The target is the large ribosomal subunit protein uL6 from Nitrosomonas sp.

Target sequence: MTRVSGNVVPIPDKVNVNLTESEIEIKGPNGKVIYPLNKNVTLKSENSQILILNKDESKQTKAVSGTYRSLLSNMIHGVTVGYEKKLIVVGVGYKVSVNANVLNMNIGYSHPINYKAPEGISIISSTPTEILIRGVDKQKVGQTAADIRAFRKPEPYKGKGIRYENEIIVLKETKKK

Starting binder sequence: NEEEEAELEEMDEELEEMMKIVDGMMFAVQQYPQSSETLRILLALLAIFQKLDAMQYEVQAELQ

Predicted complex (target, then binder):
Amino acid sequence: MTRVSGNVVPIPDKVNVNLTESEIEIKGPNGKVIYPLNKNVTLKSENSQILILNKDESKQTKAVSGTYRSLLSNMIHGVTVGYEKKLIVVGVGYKVSVNANVLNMNIGYSHPINYKAPEGISIISSTPTEILIRGVDKQKVGQTAADIRAFRKPEPYKGKGIRYENEIIVLKETKKK
Amino acid sequence: NEEEEAELEEMDEELEEMMKIVDGMMFAVQQYPQSSETLRILLALLAIFQKLDAMQYEVQAELQ
């Protein structure tokens, strides 16, 4: 009999879990996420909880169980609340807009930069200097934000570029005198 | 001295020319439909451009 790892993930009222031998489906108000199951860990859905059962007490099985706890928690959060990141565009003449989930950026190059949001990601620009990225997949939201920021990283002299809303930019001295 | 300033001015012009070439490549890449491959190429070109821009900024600071 496999031992319970002590890893339990509560299932909120708005979330439905569908568990098969090969995958787990988590469905909520914002959508659904499907993830394949690892052979070393058994999942059970009981009493509004997901139980993570270890097949043995090896280090490899314990590491996988911990990963699944975090993954399942993230999936539940994504389908209930959602994930988002906000970017700020800094610089005179820099502006962005969104049309049909394509981000158009005028950010100091000789031409605009266009970026099509990946599937499952929504991009919203409420002002010409703000970019809001939303989705159910935490990693995908984070990667999308990192890619957009990389189109014009903040430069260290005036802080011009695309930055995370809470990012601290350290400026350099500009002359050697 | 005047020889050092002339070398810096030439470097500034070379950096400007390289940035124009990279900017043209970025424009060309964007004429193709976006894919994982074209996005990777675009991000690499943008990284190169930003490095050249930073180098030019420092050269211009040395001239003043």
């Amino acid at each position: 009999m496999t031992r319970v790892s002590g890893n339990v993930v509560p299932i909120p009222d708005k979330v439905n879990v569908n568990l098969t031998e090969s995958e787990i489906e988590i469905k909520g108000p914002n959508g659904k996420v499907i993830y394949p199951l690892n052979k070393n860990v058994t999942l059970k859905s009981e009493n509004s909880q997901i139980l993570i059962l270890n097949k043995d007490e090896s280090k490899q099985t314990k590491a996988v169980s911990g990963t699944y706890r975090s993954l399942l928690s993230n999936m539940i959060h994504g389908v209930t609340v959602g994930y988002e990141k906000k970017l700020i565009v800094v610089g005179v003449g820099y502006k962005v807009s969104v049309n049909a989930n394509v981000l158009n950026m005028n950010i100091g190059y000789s031409h605009p930069i266009n970026y099509k949001a990946p599937e499952g990601i929504s991009i919203i620009s409420s002002t010409p200097t703000e970019i809001l990225i939303r989705g159910v997949d935490k990693q995908k939201v984070g990667q999308t934000a990192a890619d957009i920021r990389a189109f014009r990283k903040p430069e260290p002299y005036k802080g011009k570029g695309i930055r995370y809303e809470n990012e601290i930019i350290v400026l350099k001295e500009t002359k050697k005198k | 001295n005047e020889e050092e300033e002339a070398e810096l001015e030439e470097m500034d012009e070379e950096l400007e020319e390289m940035m124009k070439i990279v900017d043209g490549m970025m424009f060309a890449v964007q004429q193709y439909p976006q894919s994982s491959e074209t996005l990777r190429i675009l991000l690499a070109l943008l990284a190169i451009f930003q490095k050249l821009d930073a180098m030019q900024y420092e050269v211009q600071a040395e001239l003043q």

Every structure and outcome here is a computed prediction, and none comes from an experiment.

## Position 42

The starting binder is the first template, the design that mutants are built on and compared with. Its Leu42, in the second helix, rests against the target's Phe151. What happens on changing leucine 42 to phenylalanine?

The mutant is a far poorer predicted binder, with no reliable placement on the target. A rigid ring may fit badly in these surroundings, but there are no contacts to confirm that.

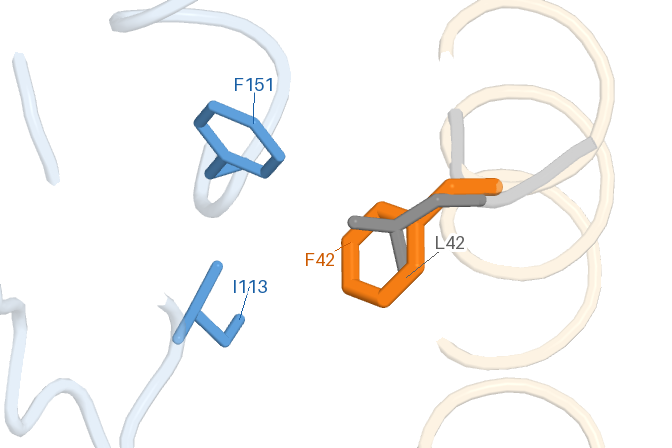
Leucine 42 to phenylalanine near the target's Ile113 and Phe151, with the old side chain gray, the new one orange and target residues blue. Throughout, dashed lines are the polar contacts of just the one model drawn; only those that persist from model to model count as bonds in the text.

## Position 34

Gln34, in the loop between the binder's helices, lies against the target's Lys116 and hydrogen-bonds to its backbone. How does glutamine 34 to asparagine fare?

The calculation strongly disfavors it and finds no dependable bound structure. Asparagine keeps the amide but is a carbon shorter, so it may fall short of that backbone.

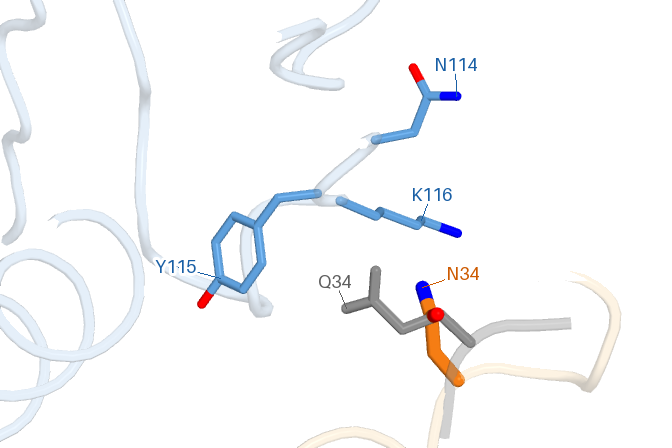
Glutamine 34 to asparagine, with the target's Asn114, Tyr115 and Lys116.

## Positions 34 and 49

The binder's Phe49, in the second helix, leans on the target's Tyr109. What if phenylalanine 49 to methionine accompanies glutamine 34 to asparagine, at the Lys116 contact?

This mutant is predicted to bind much more weakly, and its placement is uncertain. The asparagine does as much by itself, so the methionine cannot be judged.

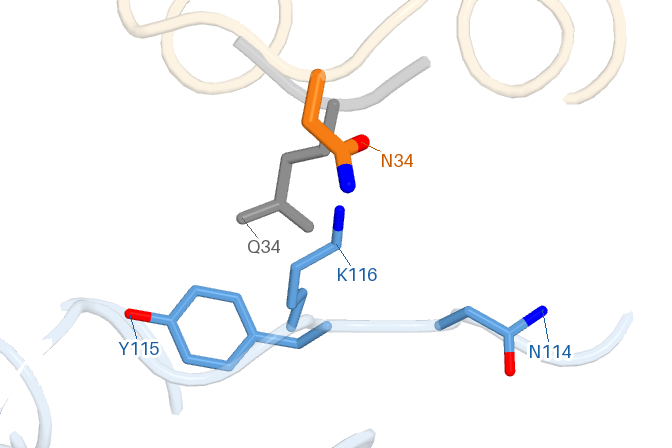
Glutamine 34 to asparagine beside target residues Asn114 to Lys116.

## Another side chain at 42

Leucine 42 to isoleucine keeps the size of the binder residue touching the target's Phe151. Does shape alone matter?

It does: the mutation is expected to hurt. Ile42 still meets Phe151, but the binder's Gln30 loses its hydrogen bond to the backbone of the target's Pro112. Branching nearer the main chain may shift how the helices sit.

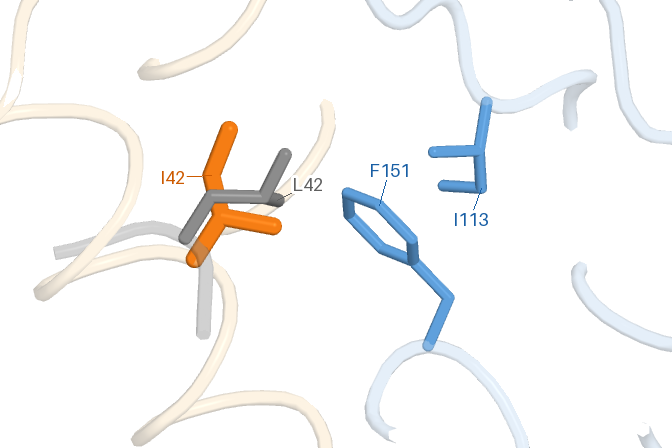
Leucine 42 to isoleucine, with the target's Ile113 and Phe151.

## Positions 30 and 57

Gln30, in the binder's first helix, hydrogen-bonds to the target's His111 and the backbone of Pro112 and Asn114, and touches Ile113. Tyr57, in the second helix, lies against the target's Tyr157. What comes of glutamine 30 to phenylalanine with tyrosine 57 to serine?

Predicted binding is far weaker, and no trustworthy complex emerges. Phenylalanine cannot make the amide's hydrogen bonds and serine gives up a ring, so either could be responsible.

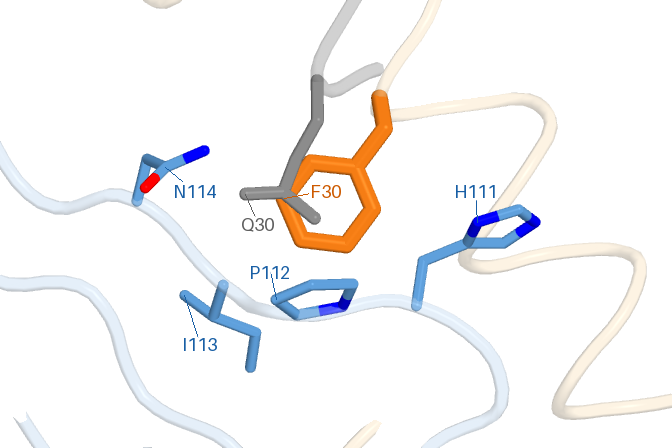
Glutamine 30 to phenylalanine, with target residues His111 to Asn114.

## Positions 23 and 57

Asp23, in the binder's first helix, hydrogen-bonds to the target's Ser110, while Tyr57 meets the target's Tyr157. What do aspartate 23 to asparagine and tyrosine 57 to phenylalanine do together?

They make a poorer predicted binder. Both contacts survive, so the cause may be subtler, such as the missing charge or hydroxyl.

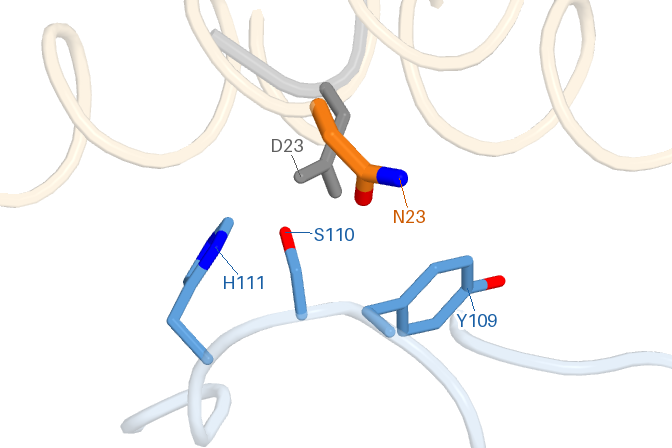
Aspartate 23 to asparagine near the target's Tyr109, Ser110 and His111.

## Position 46

Leu46, in the binder's second helix, touches the target's Tyr109 and Phe151. How is leucine 46 to glutamine received?

The calculation disfavors it. Gln46 touches both rings and the binder's Asp23 gains contact with the target's Ser110, but the binder's Gln50 loses hydrogen bonds to Tyr109 and the Phe151 backbone. A polar amide probably suits this greasy patch poorly.

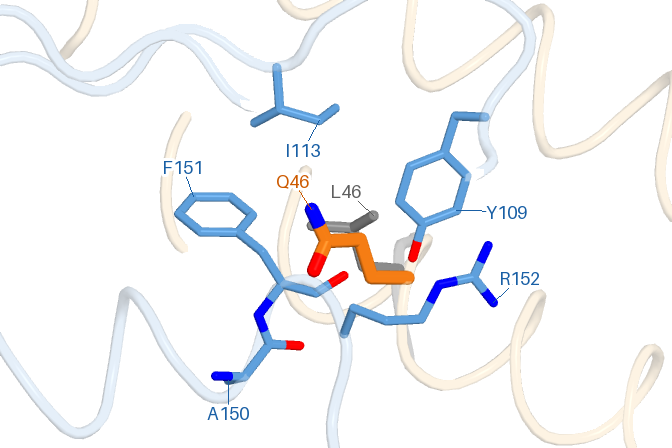
Leucine 46 to glutamine, with target residues including Tyr109 and Phe151.

## Position 64

Gln64, at the binder's C-terminus, only grazes the target's Lys177. Does glutamine 64 to methionine make a difference?

The mutant is predicted to bind more weakly. Methionine brushes Lys177 just as lightly, so the contacts offer no explanation.

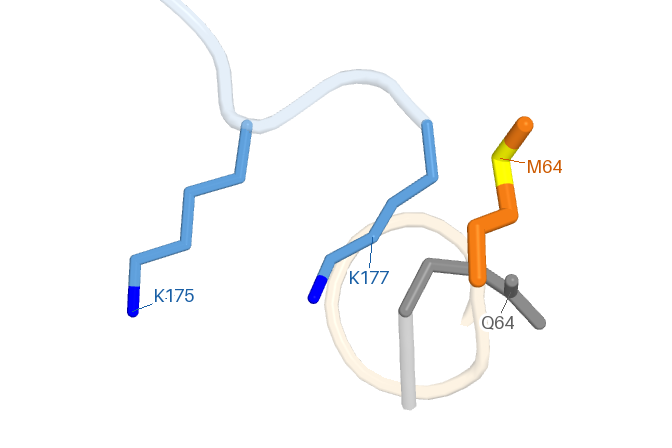
Glutamine 64 to methionine near the target's Lys175 and Lys177.

## Positions 30 and 39

The binder's Gln30 hydrogen-bonds along the target's His111 to Asn114 stretch, and Leu39, in its second helix, sits against the target's Tyr115 and Phe151. What about glutamine 30 to histidine with leucine 39 to tyrosine?

The pair is expected to hurt badly, leaving the bound arrangement unresolved. Histidine may not reproduce the amide's geometry, or tyrosine may crowd the target's rings.

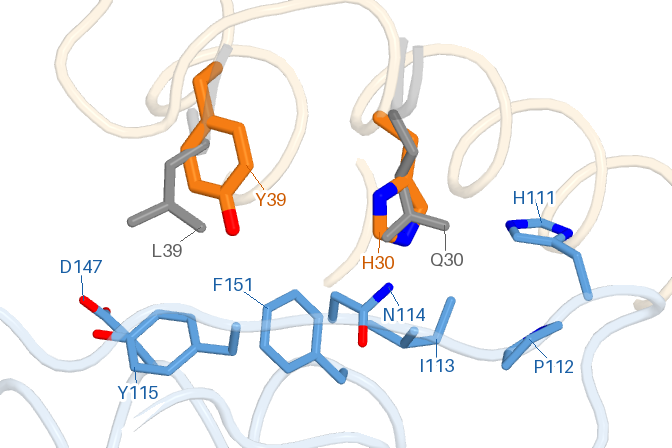
Glutamine 30 to histidine and leucine 39 to tyrosine, with target residues including His111, Asn114, Tyr115 and Phe151.

## Positions 23 and 62

The binder's Asp23 bonds to the target's Ser110, whereas Glu62, late in its second helix, has no stable partner on the target. How does aspartate 23 to asparagine fare with glutamate 62 to leucine?

The result is a poorer predicted binder. Asn23 keeps the hydrogen bond, and Leu62 finds no partner either. Both mutants carrying Asn23 lose ground, which suggests that the charge matters, though neither tests it alone.

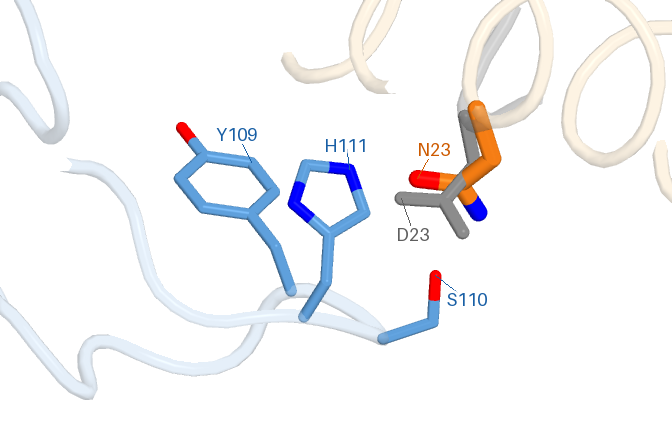
Aspartate 23 to asparagine beside target residues Tyr109 to His111.

## Positions 50 and 62

Gln50, in the binder's second helix, hydrogen-bonds to the target's Tyr109 and the backbone of Ala150, Phe151 and Lys153, and rests on Arg152. What follows from glutamine 50 to valine, with glutamate 62 to glutamine away from the interface?

The calculation strongly disfavors the mutant and cannot place it reliably. Valine is the likelier cause, being short and a poor helix former, but it is not tested separately.

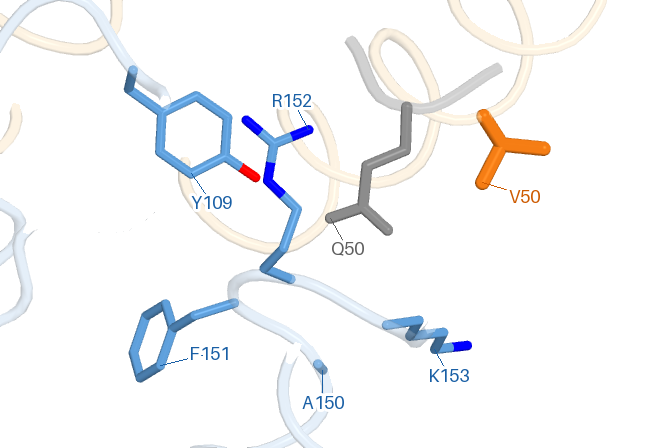
Glutamine 50 to valine, laid onto the template's pose, with the target's Tyr109 and Ala150 to Lys153.

## Position 53

Asp53, in the binder's second helix, forms a salt bridge with the target's Arg152. What does aspartate 53 to glutamate do?

The mutant is predicted to bind more tightly and becomes the template. The salt bridge remains. Glutamate may reach the arginine more comfortably, and it generally suits a helix better.

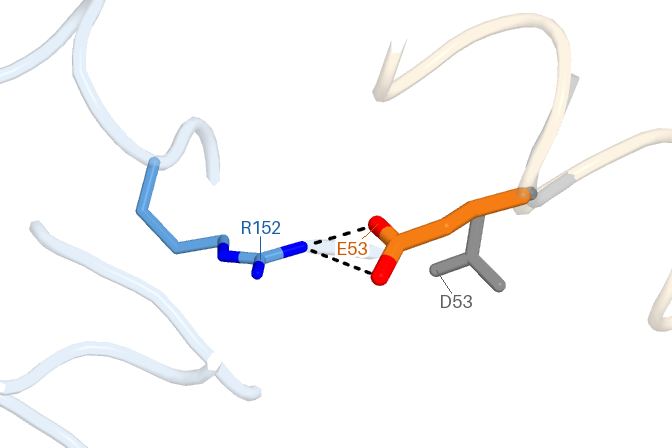
Aspartate 53 to glutamate, with the target's Arg152.

## Positions 46 and 49

The binder's Leu46 touches the target's Tyr109 and Phe151, and its Phe49 also meets Tyr109. How does leucine 46 to alanine with phenylalanine 49 to tyrosine compare?

This is a better predicted binder, and both mutations join Glu53 in the template. Ala46 touches only Phe151, while Tyr49 stays on Tyr109. The binder's Asp23 and Gln50 pick up packing against the target's Ser110 and Arg152, respectively. The helices may settle more snugly, though neither mutation can be credited alone.

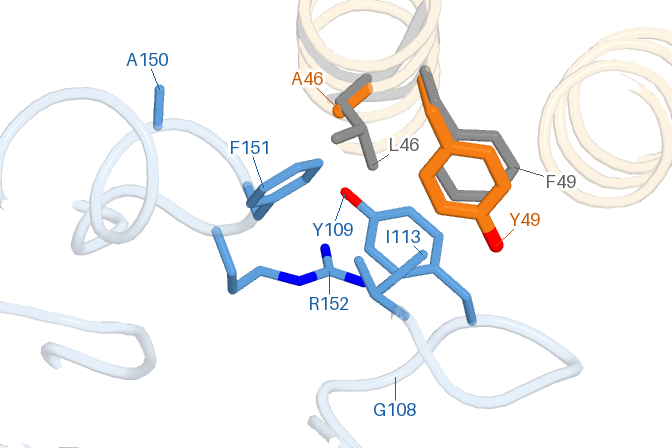
Leucine 46 to alanine and phenylalanine 49 to tyrosine, with target residues including Tyr109 and Phe151.

## Another side chain at 64

In this template, the binder's Gln64 rests against the target's Lys176. What is the effect of glutamine 64 to phenylalanine?

Predicted binding is about the same, so the template stays. The ring makes no lasting contact, which suggests that the Lys176 packing contributes little.

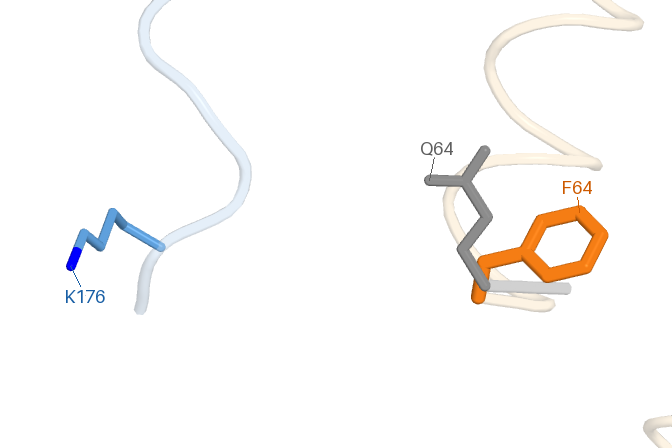
Glutamine 64 to phenylalanine, with the target's Lys176.

## Positions 46 and 50

The binder's Ala46 touches the target's Phe151, and its Gln50 bonds to Tyr109 and the backbone around Arg152. What happens with alanine 46 to isoleucine and glutamine 50 to arginine?

The calculation has no clear preference, and the template is kept. Ile46 reaches Tyr109 as well as Phe151, and the binder's Met26 gains contact with the target's His111. Arg50 retains only the hydrogen bond to the Lys153 backbone and lies against the like-charged Arg152. Added packing may offset these costs.

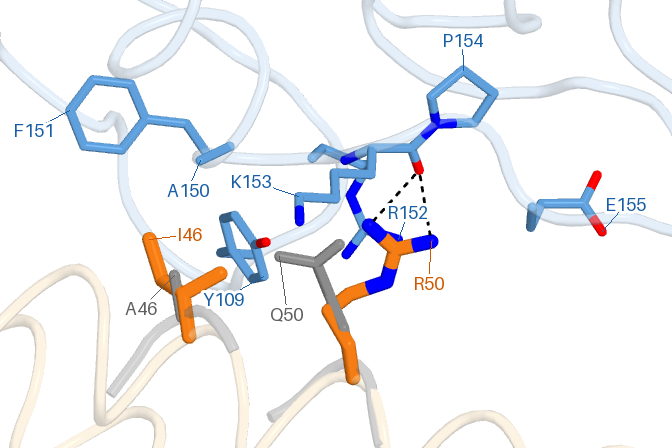
Glutamine 50 to arginine and alanine 46 to isoleucine, with target residues including Tyr109, Phe151, Arg152 and Lys153.

## Positions 50 and 57

The binder's Gln50 bonds to the target's Tyr109 and nearby backbone, and its Tyr57 leans on the target's Tyr157. Where do glutamine 50 to leucine and tyrosine 57 to lysine lead?

The mutant is predicted to bind about as well and does not replace the template. Leu50 rests on Arg152 without hydrogen bonds, and the binder's Leu43 loses touch with the target's Ala150. Lys57 trades Tyr157 for a salt bridge with the target's Glu155, which may compensate.

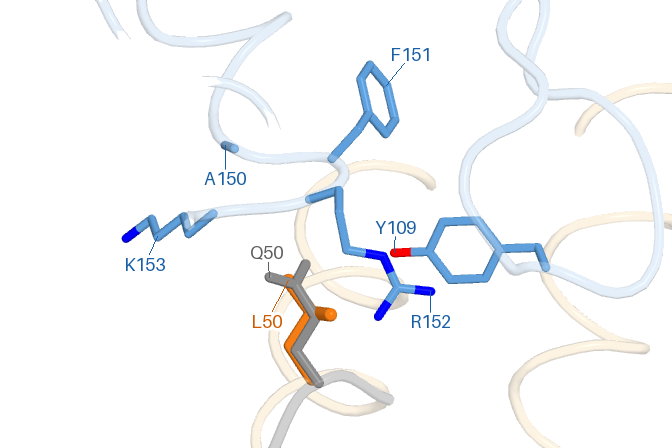
Glutamine 50 to leucine, with the target's Tyr109 and Ala150 to Lys153.

## Positions 42 and 53

The binder's Leu42 meets the target's Phe151, and its Glu53 pairs with the target's Arg152. What about leucine 42 to tyrosine with glutamate 53 to aspartate?

Together they are expected neither to help nor to hurt, and the template stands. Asp53 keeps the salt bridge. Tyr42 touches the target's Ile113 and Phe151 and hydrogen-bonds to His111, while the binder's Asp23 and Gln30 each lose a bond to that histidine and its Ala46 leaves Phe151. A ring can therefore fit here, unlike the earlier phenylalanine, perhaps thanks to the hydroxyl or the smaller neighbor at 46.

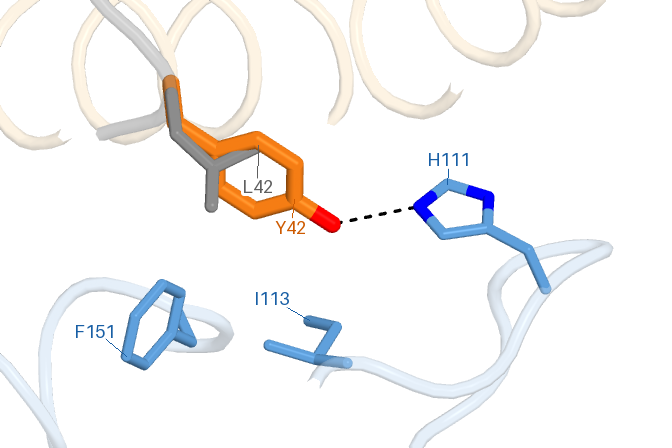
Leucine 42 to tyrosine, with the target's His111, Ile113 and Phe151.

## What the target wants

The best design carries leucine 46 to alanine, phenylalanine 49 to tyrosine and aspartate 53 to glutamate. It is a far better predicted binder than the start, with a confidently modelled interface.

Best binder sequence: NEEEEAELEEMDEELEEMMKIVDGMMFAVQQYPQSSETLRILLALAAIYQKLEAMQYEVQAELQ

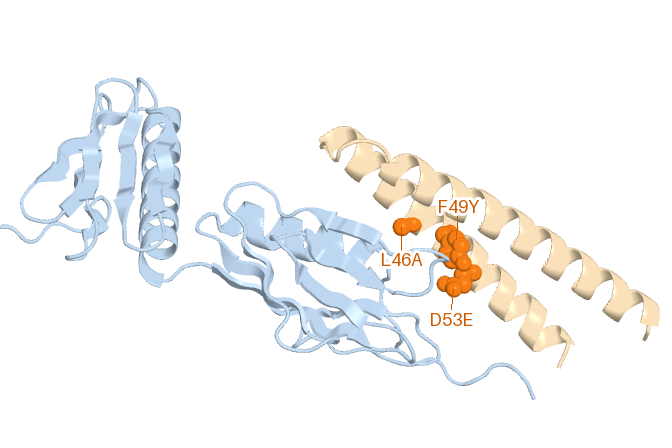
The final complex, with the target pale blue, the binder pale orange and side chains that differ from the start as orange spheres.

The predictions favor nonpolar binder residues around the target's Phe151: leucines at 39, 42 and 43, and alanine at 46 combined with tyrosine at 49 against the target's Tyr109. Along the target's Ser110 to Lys116, they favor keeping the binder's Asp23, Gln30 and Gln34 for hydrogen bonding, with the clearest evidence for Gln34. Facing the target's Arg152, glutamate is preferred at 53. Glutamine at 50 bonds to the backbone there, although arginine and leucine are tolerated alongside other mutations.

The calculation disfavors asparagine at binder position 34, glutamine at 46, phenylalanine or isoleucine at 42 and methionine at 64, each tested alone on the starting design. Asparagine at 23, rings at 30 and valine at 50 also look best avoided, though they appear only in double mutants.